Our target is a DUF3558 domain-containing protein from Saccharothrix. The site is a sheet of strands bearing many small and polar side chains, bordered by a helix and by loops that supply charges and exposed leucines.

Here is the target sequence: MRRVVPLIAALALLGGCSQTMNGSASGSGSTSTEQTSGSAKPTSATKEPAKRPKTINIEGMDPCTLATDAQRAEVGLNLPPKQDPEPGRPGCSMSREDRTYSVGIYLDSTKGIETYTDPPRPNVTTLQVGGFPAVLLESTTALGLACSVIIDVSDGQLVDVQAHSLGETNVPALCRVAQPLAGAVVANLMSK

And here is our starting design, a helical minibinder of 91 residues: DERDEIERAIRRIRSFFRDLFDSDDEDDFFDLAKHFRRKLFRVLYENGVSGDSRARLEKLFKALLKNPRNEEYLDKFLEALRDVLLEIADN

In silico complex, binder last:
Amino acid sequence: MRRVVPLIAALALLGGCSQTMNGSASGSGSTSTEQTSGSAKPTSATKEPAKRPKTINIEGMDPCTLATDAQRAEVGLNLPPKQDPEPGRPGCSMSREDRTYSVGIYLDSTKGIETYTDPPRPNVTTLQVGGFPAVLLESTTALGLACSVIIDVSDGQLVDVQAHSLGETNVPALCRVAQPLAGAVVANLMSK
Amino acid sequence: DERDEIERAIRRIRSFFRDLFDSDDEDDFFDLAKHFRRKLFRVLYENGVSGDSRARLEKLFKALLKNPRNEEYLDKFLEALRDVLLEIADN
């Protein structure tokens, strides 16, 4: 026999998905933002994005300041935030102690919301966050699950709030995390 | 768009390893790395990734774990992983 693995497996599952809280840690099933009705009339004119309540320039911002400790705690993010840059894009990572999901806030000045809406994609839903045009982007890859709220803050600039897991938390639950946090981020951006 | 989904997956994996390398708990570190390795290589096997590509990723993964917090090793692993995921998507 060499069944030492069974003893390790009992404790090693702490890193697995089976001991998660079922991923229902979302703060609310709906945001304070009104979802677009989805029945926008066929327009005979040029397609224009919904109007923003204001233009927000994200250059130079620190994404780790865009949510307060309380706002992170409301969606179950109980570890300190930390810088999580991508090449060329500032980012902030916020996690749970039990590692069932994490959220990142990313500042992207390389593309506009039309990247996700034109052409339409089956995993993209349009909505509004605090009056700003936004999309909900759902991802179901074998290497992980994600739900992102991507907010159209100005021409060619996006704020991307991405909740994700390696499989411990399902996409609907990730969306219930990402949406309230995105609402908080927009509120903070508006309150300058 | 499969390219965008791959880039977003690489973002998530980068975040995962940064969290892993910030952990002070050595047992947690090895448990999580082992869990990720199991998931990754299952995906590679199920998608028919060549033995050479799997061996290359294994070498880069081991190098990454031996050099925690070194962004150069993380970048090398993620670049190789991105290439493999694009290859799978290209079928």

The binder lays its first helix across the sheet, while its second helix meets the loops carrying the target's Arg99, Leu143 and Leu166. All structures and binding outcomes here are computed predictions, not measurements. Each variant edits the current lead, the best binder so far.

We begin with glutamate in place of Asp4, in the first helix, and histidine in place of Val43, in the second. The pair is predicted to be beneficial and is carried forward. Asp4 paired with the target's Arg121; the longer glutamate reaches Lys111 instead and adds a hydrogen bond to Tyr116. His43 keeps valine's contact with target Ala142 but leaves Leu143. The acid's reach may explain the gain, though neither edit is tested alone.

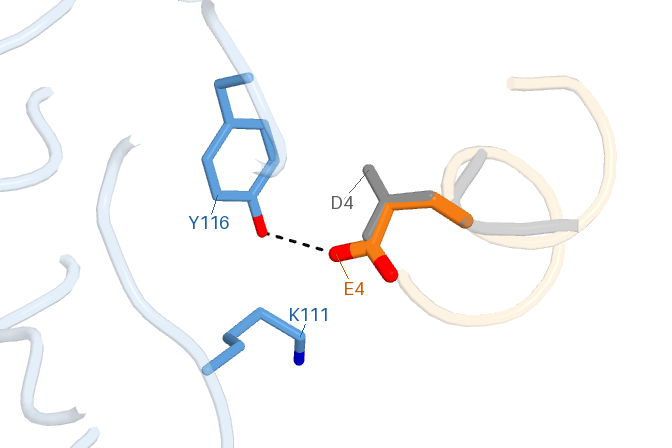
Glutamate in place of Asp4 near target Lys111 and Tyr116, the old binder overlaid on the new pose, with the old side chain gray, the new orange and target residues blue. Only one of the repeated predictions is pictured each time, with dashes for its possible hydrogen bonds; the text follows the consensus of the predictions, so the two can differ.

Next comes methionine in place of Leu20, in the first helix, with glutamine in place of Ser23, in the following loop. This variant is inferior by the score. Leu20 only grazed target Arg99, and methionine finds no lasting contact, while glutamine loses serine's hydrogen bond to that arginine. The binder shifts, and its Asp28 and Leu32 also lose Arg99, suggesting that this whole edge loosens.

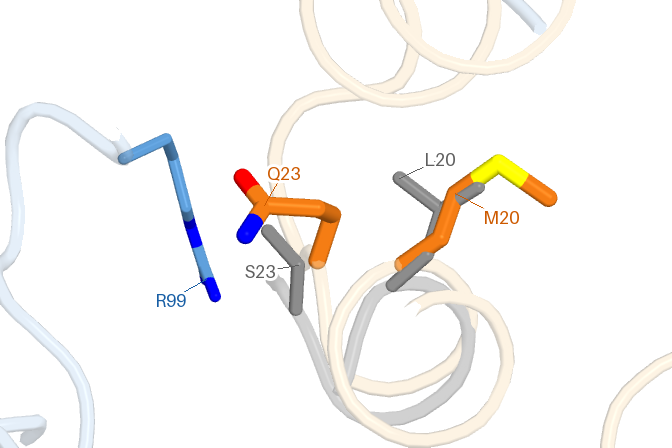
Glutamine in place of Ser23 and methionine in place of Leu20 near target Arg99, with the old binder overlaid.

Now take glutamate in place of both Ala9 and Asp22, in the first helix. The calculation favors this variant, which becomes the current lead. Alanine had no steady partner, whereas Glu9 hydrogen-bonds to target Thr141 and rests against Leu143. In the shifted pose, Glu22 loses aspartate's salt bridge to target Lys82, so the new contacts at position 9 plausibly outweigh that loss.

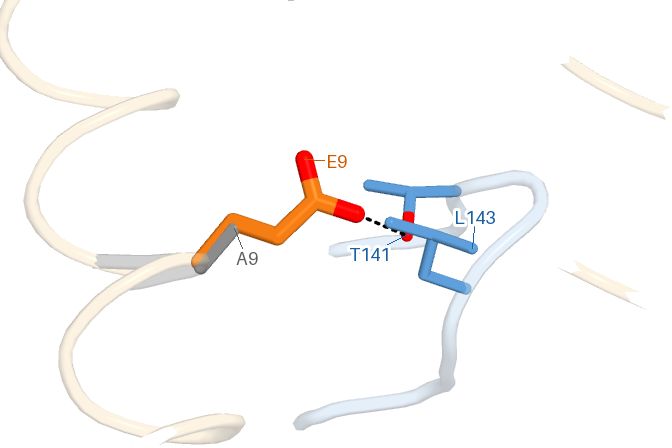
Glutamate in place of Ala9, with target Thr141 and Leu143.

In the second helix, we have leucine in place of Asp28 and lysine in place of Leu32. The result is superior by the score, and both edits stay. Leu28 gives up a salt bridge to target Arg99 and only brushes that loop. Lys32 still lies against Arg99, but also pairs with target Glu168. Lysine seems to suit this spot, offering a hydrocarbon stem and a charged tip. Elsewhere, binder Arg12 gains a hydrogen bond to Gln162, and Arg14 takes over from Arg11 in bridging to target Glu86.

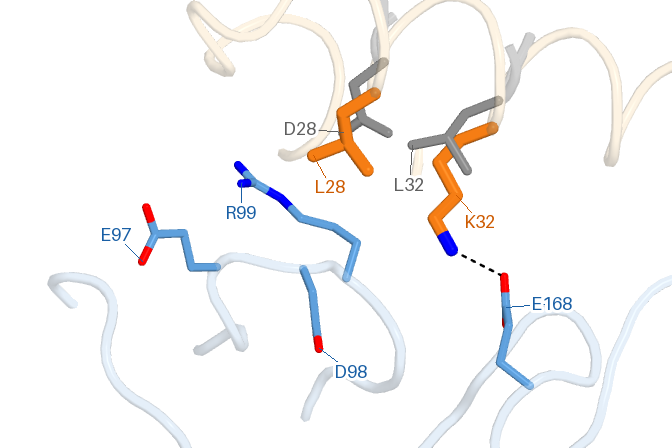
Lysine in place of Leu32 and leucine in place of Asp28, with target Glu97, Asp98, Arg99 and Glu168.

Consider asparagine in place of Arg12, in the first helix, and aspartate in place of Glu58, in the third. Together they are predicted to be deleterious. Arg12 stretched over the target's Ala146, Gln162 and His164. Asparagine keeps the hydrogen bond to Gln162 and touches His164, but covers less of the sheet. Position 58 has no stable target contact either way, so the lost coverage is the likelier cause.

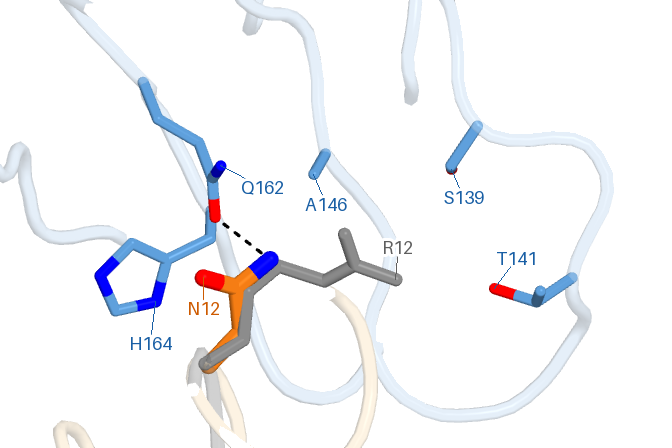
Asparagine in place of Arg12, with target Ala146, Gln162 and His164.

Aspartate in place of Glu5, early in the first helix, now joins asparagine in place of Arg12. The calculation disfavors the combination. Asp5 preserves the salt bridge to target Arg121, while Asn12 misses Ala146. The binder moves, its Phe16 gaining contacts as its Arg8 loses a hydrogen bond to target Gln162. The added packing apparently does not compensate.

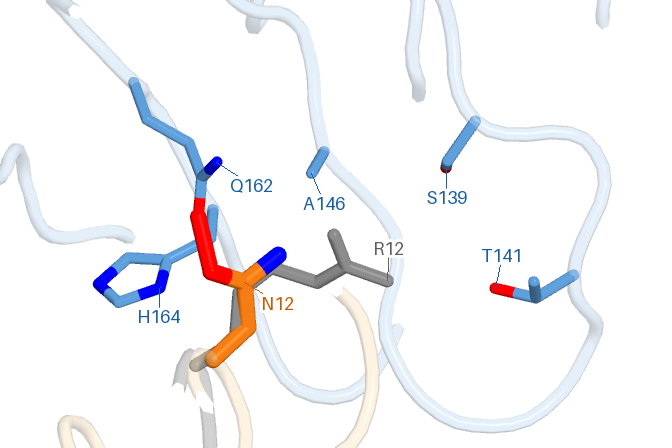
Asparagine in place of Arg12, among target Ser139, Thr141, Ala146, Gln162 and His164.

What about asparagine in place of Arg12 with valine in place of Ser15, one turn along? This variant is far inferior by the score. Ser15 hydrogen-bonded to the target's Asp84 and Ser93; valine sits against Ser93 and His164 but has no hydroxyl to offer. Asn12 again covers less, and binder Arg8 loses its bonds to Tyr116 and Gln162. The larger drop suggests that a branched, nonpolar residue suits position 15 poorly.

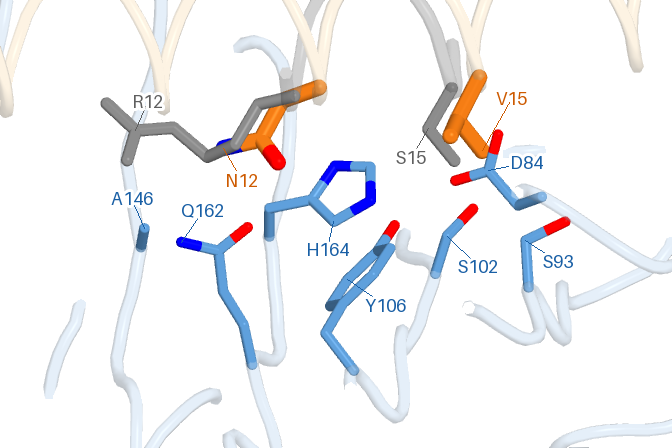
Asparagine in place of Arg12 and valine in place of Ser15, with target Asp84, Ser93, Gln162 and His164.

Another variant combines asparagine in place of Arg12 with valine in place of Leu44, in the second helix. It is predicted to be deleterious. Neither residue at 44 engages the target steadily. The pose changes, and Asn12 lacks arginine's packing against target Ala146 and Gln162, a likely cost, although valine could also affect the binder's own fold.

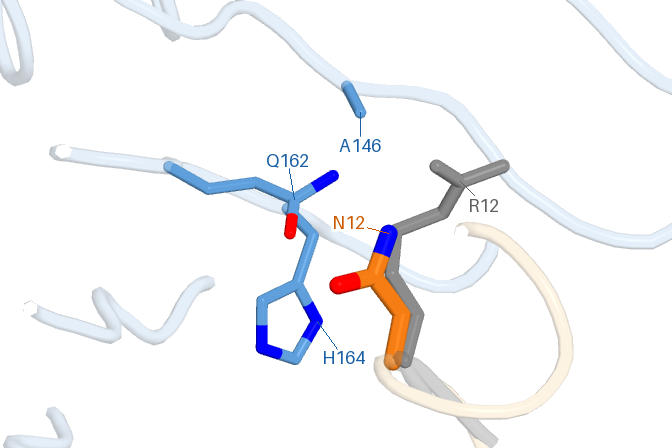
Asparagine in place of Arg12 near target Ala146, Gln162 and His164, with the old binder overlaid.

We turn to aspartate in place of Glu5 and valine in place of neighboring Ile6. The predicted effect is neutral, so the current lead stands. Either acid pairs with target Arg121, and position 6 has no regular partner on the target. The binder shifts, and its Ser15 loses the bond to Ser93. This tolerance points toward Asn12 as the trouble when it accompanied Asp5 earlier.

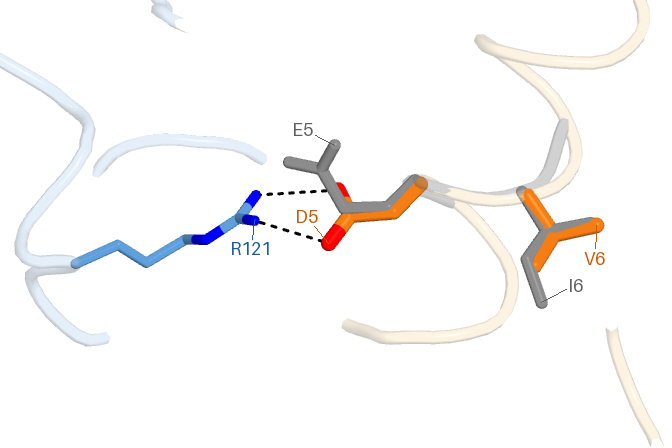
Aspartate in place of Glu5 and valine in place of Ile6, with target Arg121 and the old binder overlaid.

Now asparagine in place of Arg12 comes with aspartate in place of Glu72, in the fourth helix. The pair is disfavored by the calculation. Position 72 makes no lasting target contact before or after. Asn12 falls short of target Ala146, and in the altered pose binder Arg8 loses Gln162, His35 loses Leu166 and Lys39 loses Leu143. Shortening residue 12 looks like the common thread.

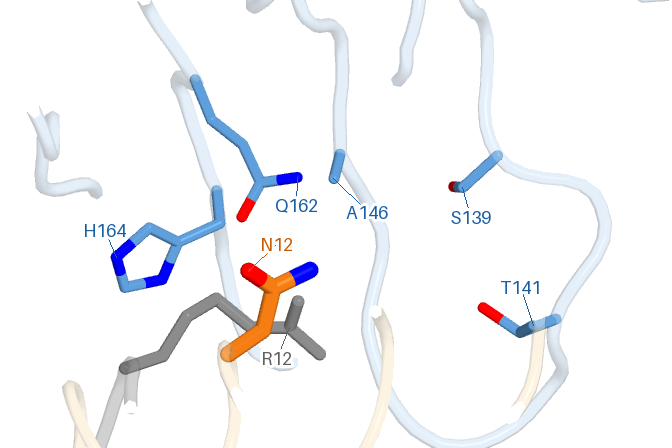
Target Ala146, Gln162 and His164 around asparagine in place of Arg12.

Next is tryptophan in place of both Asp19, in the first helix, and Lys39, in the second. These edits are predicted to be strongly deleterious. Asp19 bridged the target's Lys82 and Arg99 and hydrogen-bonded to Ser95; tryptophan merely leans on Arg99. Trp39 touches target Ala142, Leu143 and Gly167, but loses lysine's hydrogen bond to the Leu166 backbone. The binder shifts, and bulk seems a poor substitute for these polar links, though we cannot apportion the blame.

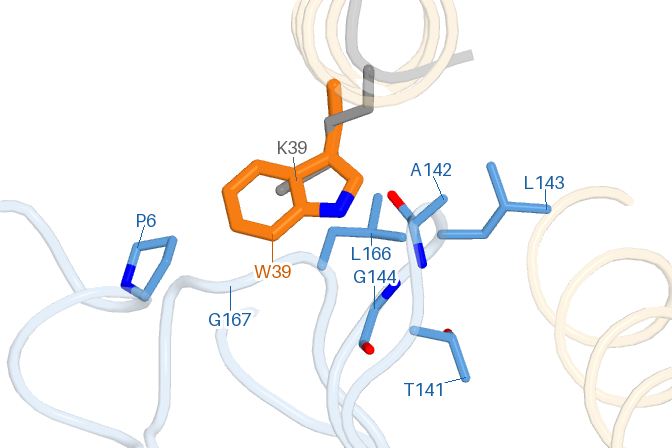
Tryptophan in place of Lys39, with target Ala142, Leu143, Leu166 and Gly167.

Take lysine in place of Arg14, in the first helix, and glutamine in place of Ala89, in the fourth. By the score this is about level with the current lead, and it is not kept. Lysine maintains the salt bridge to target Glu86, so either positive residue appears to serve, even with a change of pose. Position 89 stays without a steady contact.

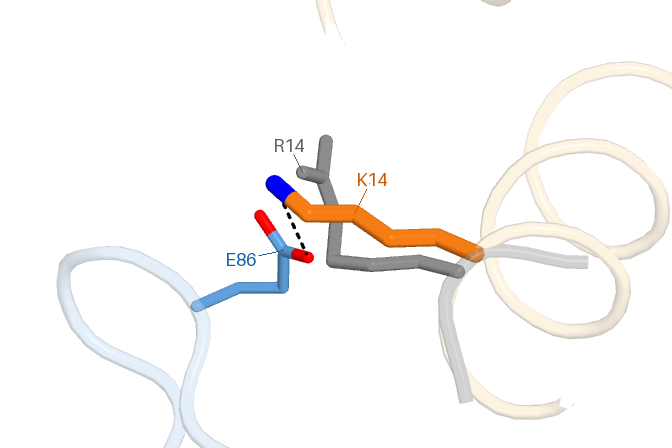
Lysine in place of Arg14, beside target Glu86.

Then we have glutamine in place of Asn47, in the second helix, and aspartate in place of Ala89. The edits are predicted to be neutral, leaving the current lead unchanged. Neither position holds on to the target in either form. Some contacts elsewhere lapse, including binder Ile13 against Leu143, apparently at little cost.

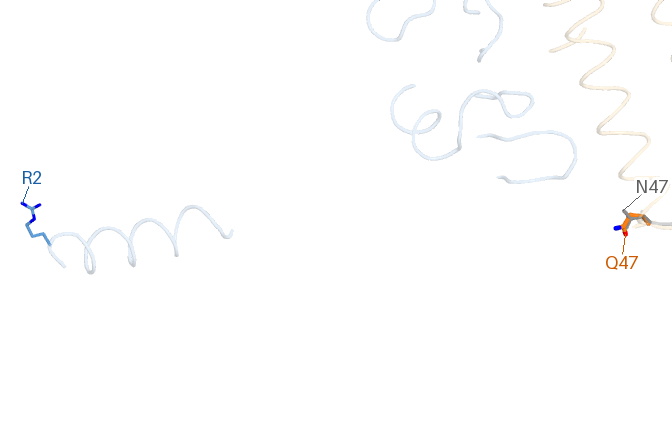
Glutamine in place of Asn47, with target Arg2.

Back in the first helix, consider glutamine in place of Glu4 and tyrosine in place of Arg11. The variant is inferior by the score. Gln4 loses hold of target Lys111 and Tyr116. Tyr11 lies against target Glu86 and Pro87, removing a like-charge approach to Arg89 but also the salt bridge to Asp160 and contact with Tyr106. The binder repositions, and either missing charge could be responsible.

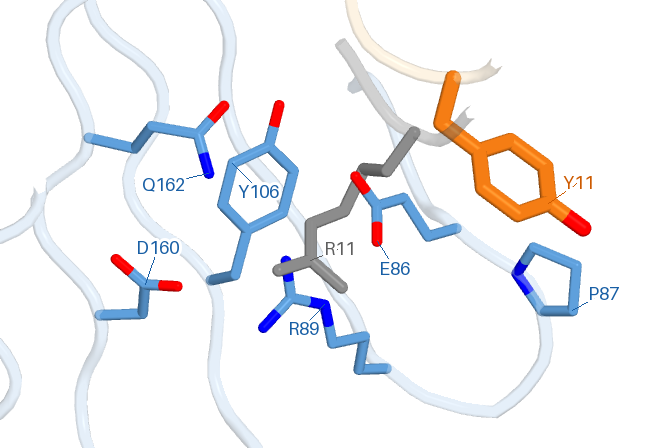
Tyrosine in place of Arg11, with target Glu86, Pro87, Arg89, Tyr106 and Asp160.

On the same helix come threonine in place of Arg8 and histidine in place of Arg18. The calculation strongly disfavors them. Arg8 paired with target Asp160, lay against Leu137 and hydrogen-bonded to Tyr116, Ser148 and Gln162; Arg18 held target Asp84 and the Pro85 backbone. This variant cannot be placed reliably, so its contacts are unknown. Presumably the shorter, largely uncharged replacements cannot sustain those networks.

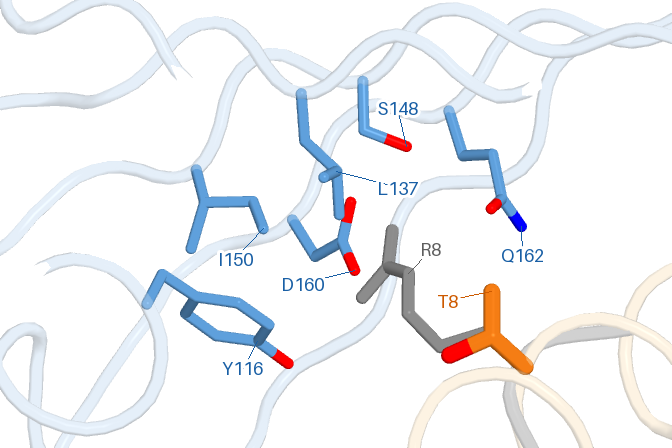
Threonine in place of Arg8, laid onto the earlier design's pose, with target Tyr116, Leu137, Ser148, Asp160 and Gln162.

How about histidine in place of Arg12 and glycine in place of the loop residue Ser23? This pairing is predicted to be deleterious. Histidine retains contact with target Ala146 and His164 but loses Gln162, as does binder Arg8. Position 23 only skims target Arg99 either way. Asparagine kept the hydrogen bond and histidine keeps much of the packing, suggesting that arginine's value lies in supplying both.

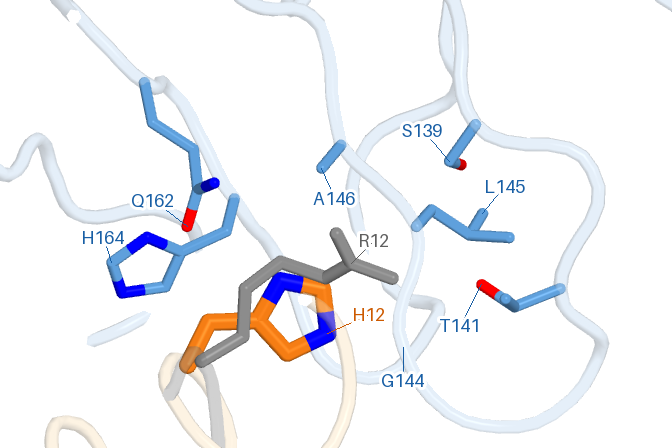
Histidine in place of Arg12, with target Ala146, Gln162 and His164.

Now take serine in place of Glu4 and lysine in place of Arg12. The result is far inferior by the score, and its pose is too uncertain to read contacts from. Serine lacks the charge and reach that Glu4 brought to target Lys111. Lysine stays positive but lacks the flat guanidinium group of the arginine that lay over Gln162 and His164. Either difference, or both, may matter.

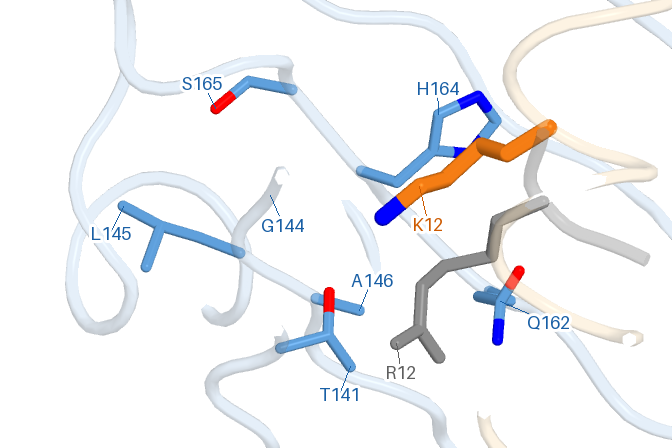
Lysine in place of Arg12, with target Ala146, Gln162 and His164.

The best design overall is therefore the fourth variant, carrying Glu4, Glu9, Glu22, Leu28, Lys32 and His43. It is far superior to the start by the score, and its interface is predicted with confidence.

Here is its sequence: DEREEIEREIRRIRSFFRDLFESDDEDLFFDKAKHFRRKLFRHLYENGVSGDSRARLEKLFKALLKNPRNEEYLDKFLEALRDVLLEIADN

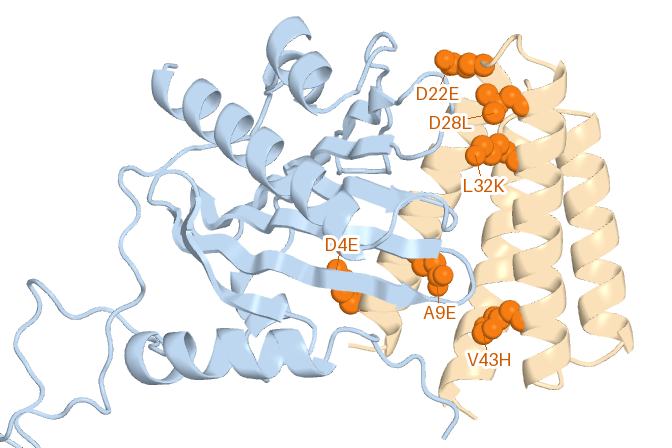
The whole final complex, with the target pale blue, the binder pale orange and side chains that differ from the start as orange spheres.

So what does this target want? Because the edits came in pairs, preferences at single positions are inferences. The predictions favor a first helix that lays arginines over the polar sheet: Arg8 reaching target Asp160 and its neighbors, and Arg12 covering Ala146, Gln162 and His164, supported by the binder's Arg11 and Arg18. They favor glutamate at 4 for target Lys111 and Tyr116, glutamate at 9 for Thr141, a small hydroxyl at 15, and aspartate at 19 between Lys82 and Arg99. On the second helix, they favor lysine at 32 for target Glu168 and at 39 for the Leu166 backbone, with nonpolar residues such as the binder's Phe36 and Leu40 against the exposed leucines.

The calculation tolerates either acid at 5, lysine or arginine at 14, and the edits tried at 6, 47 and 89. It disfavors every variant that replaces Arg12, as well as those that remove the charge at 4 or trade the polar contacts at 8, 11, 15, 18, 19 and 39 for shorter or greasier side chains. Above all, the predictions favor side chains with both the reach and the polar chemistry to meet their partners.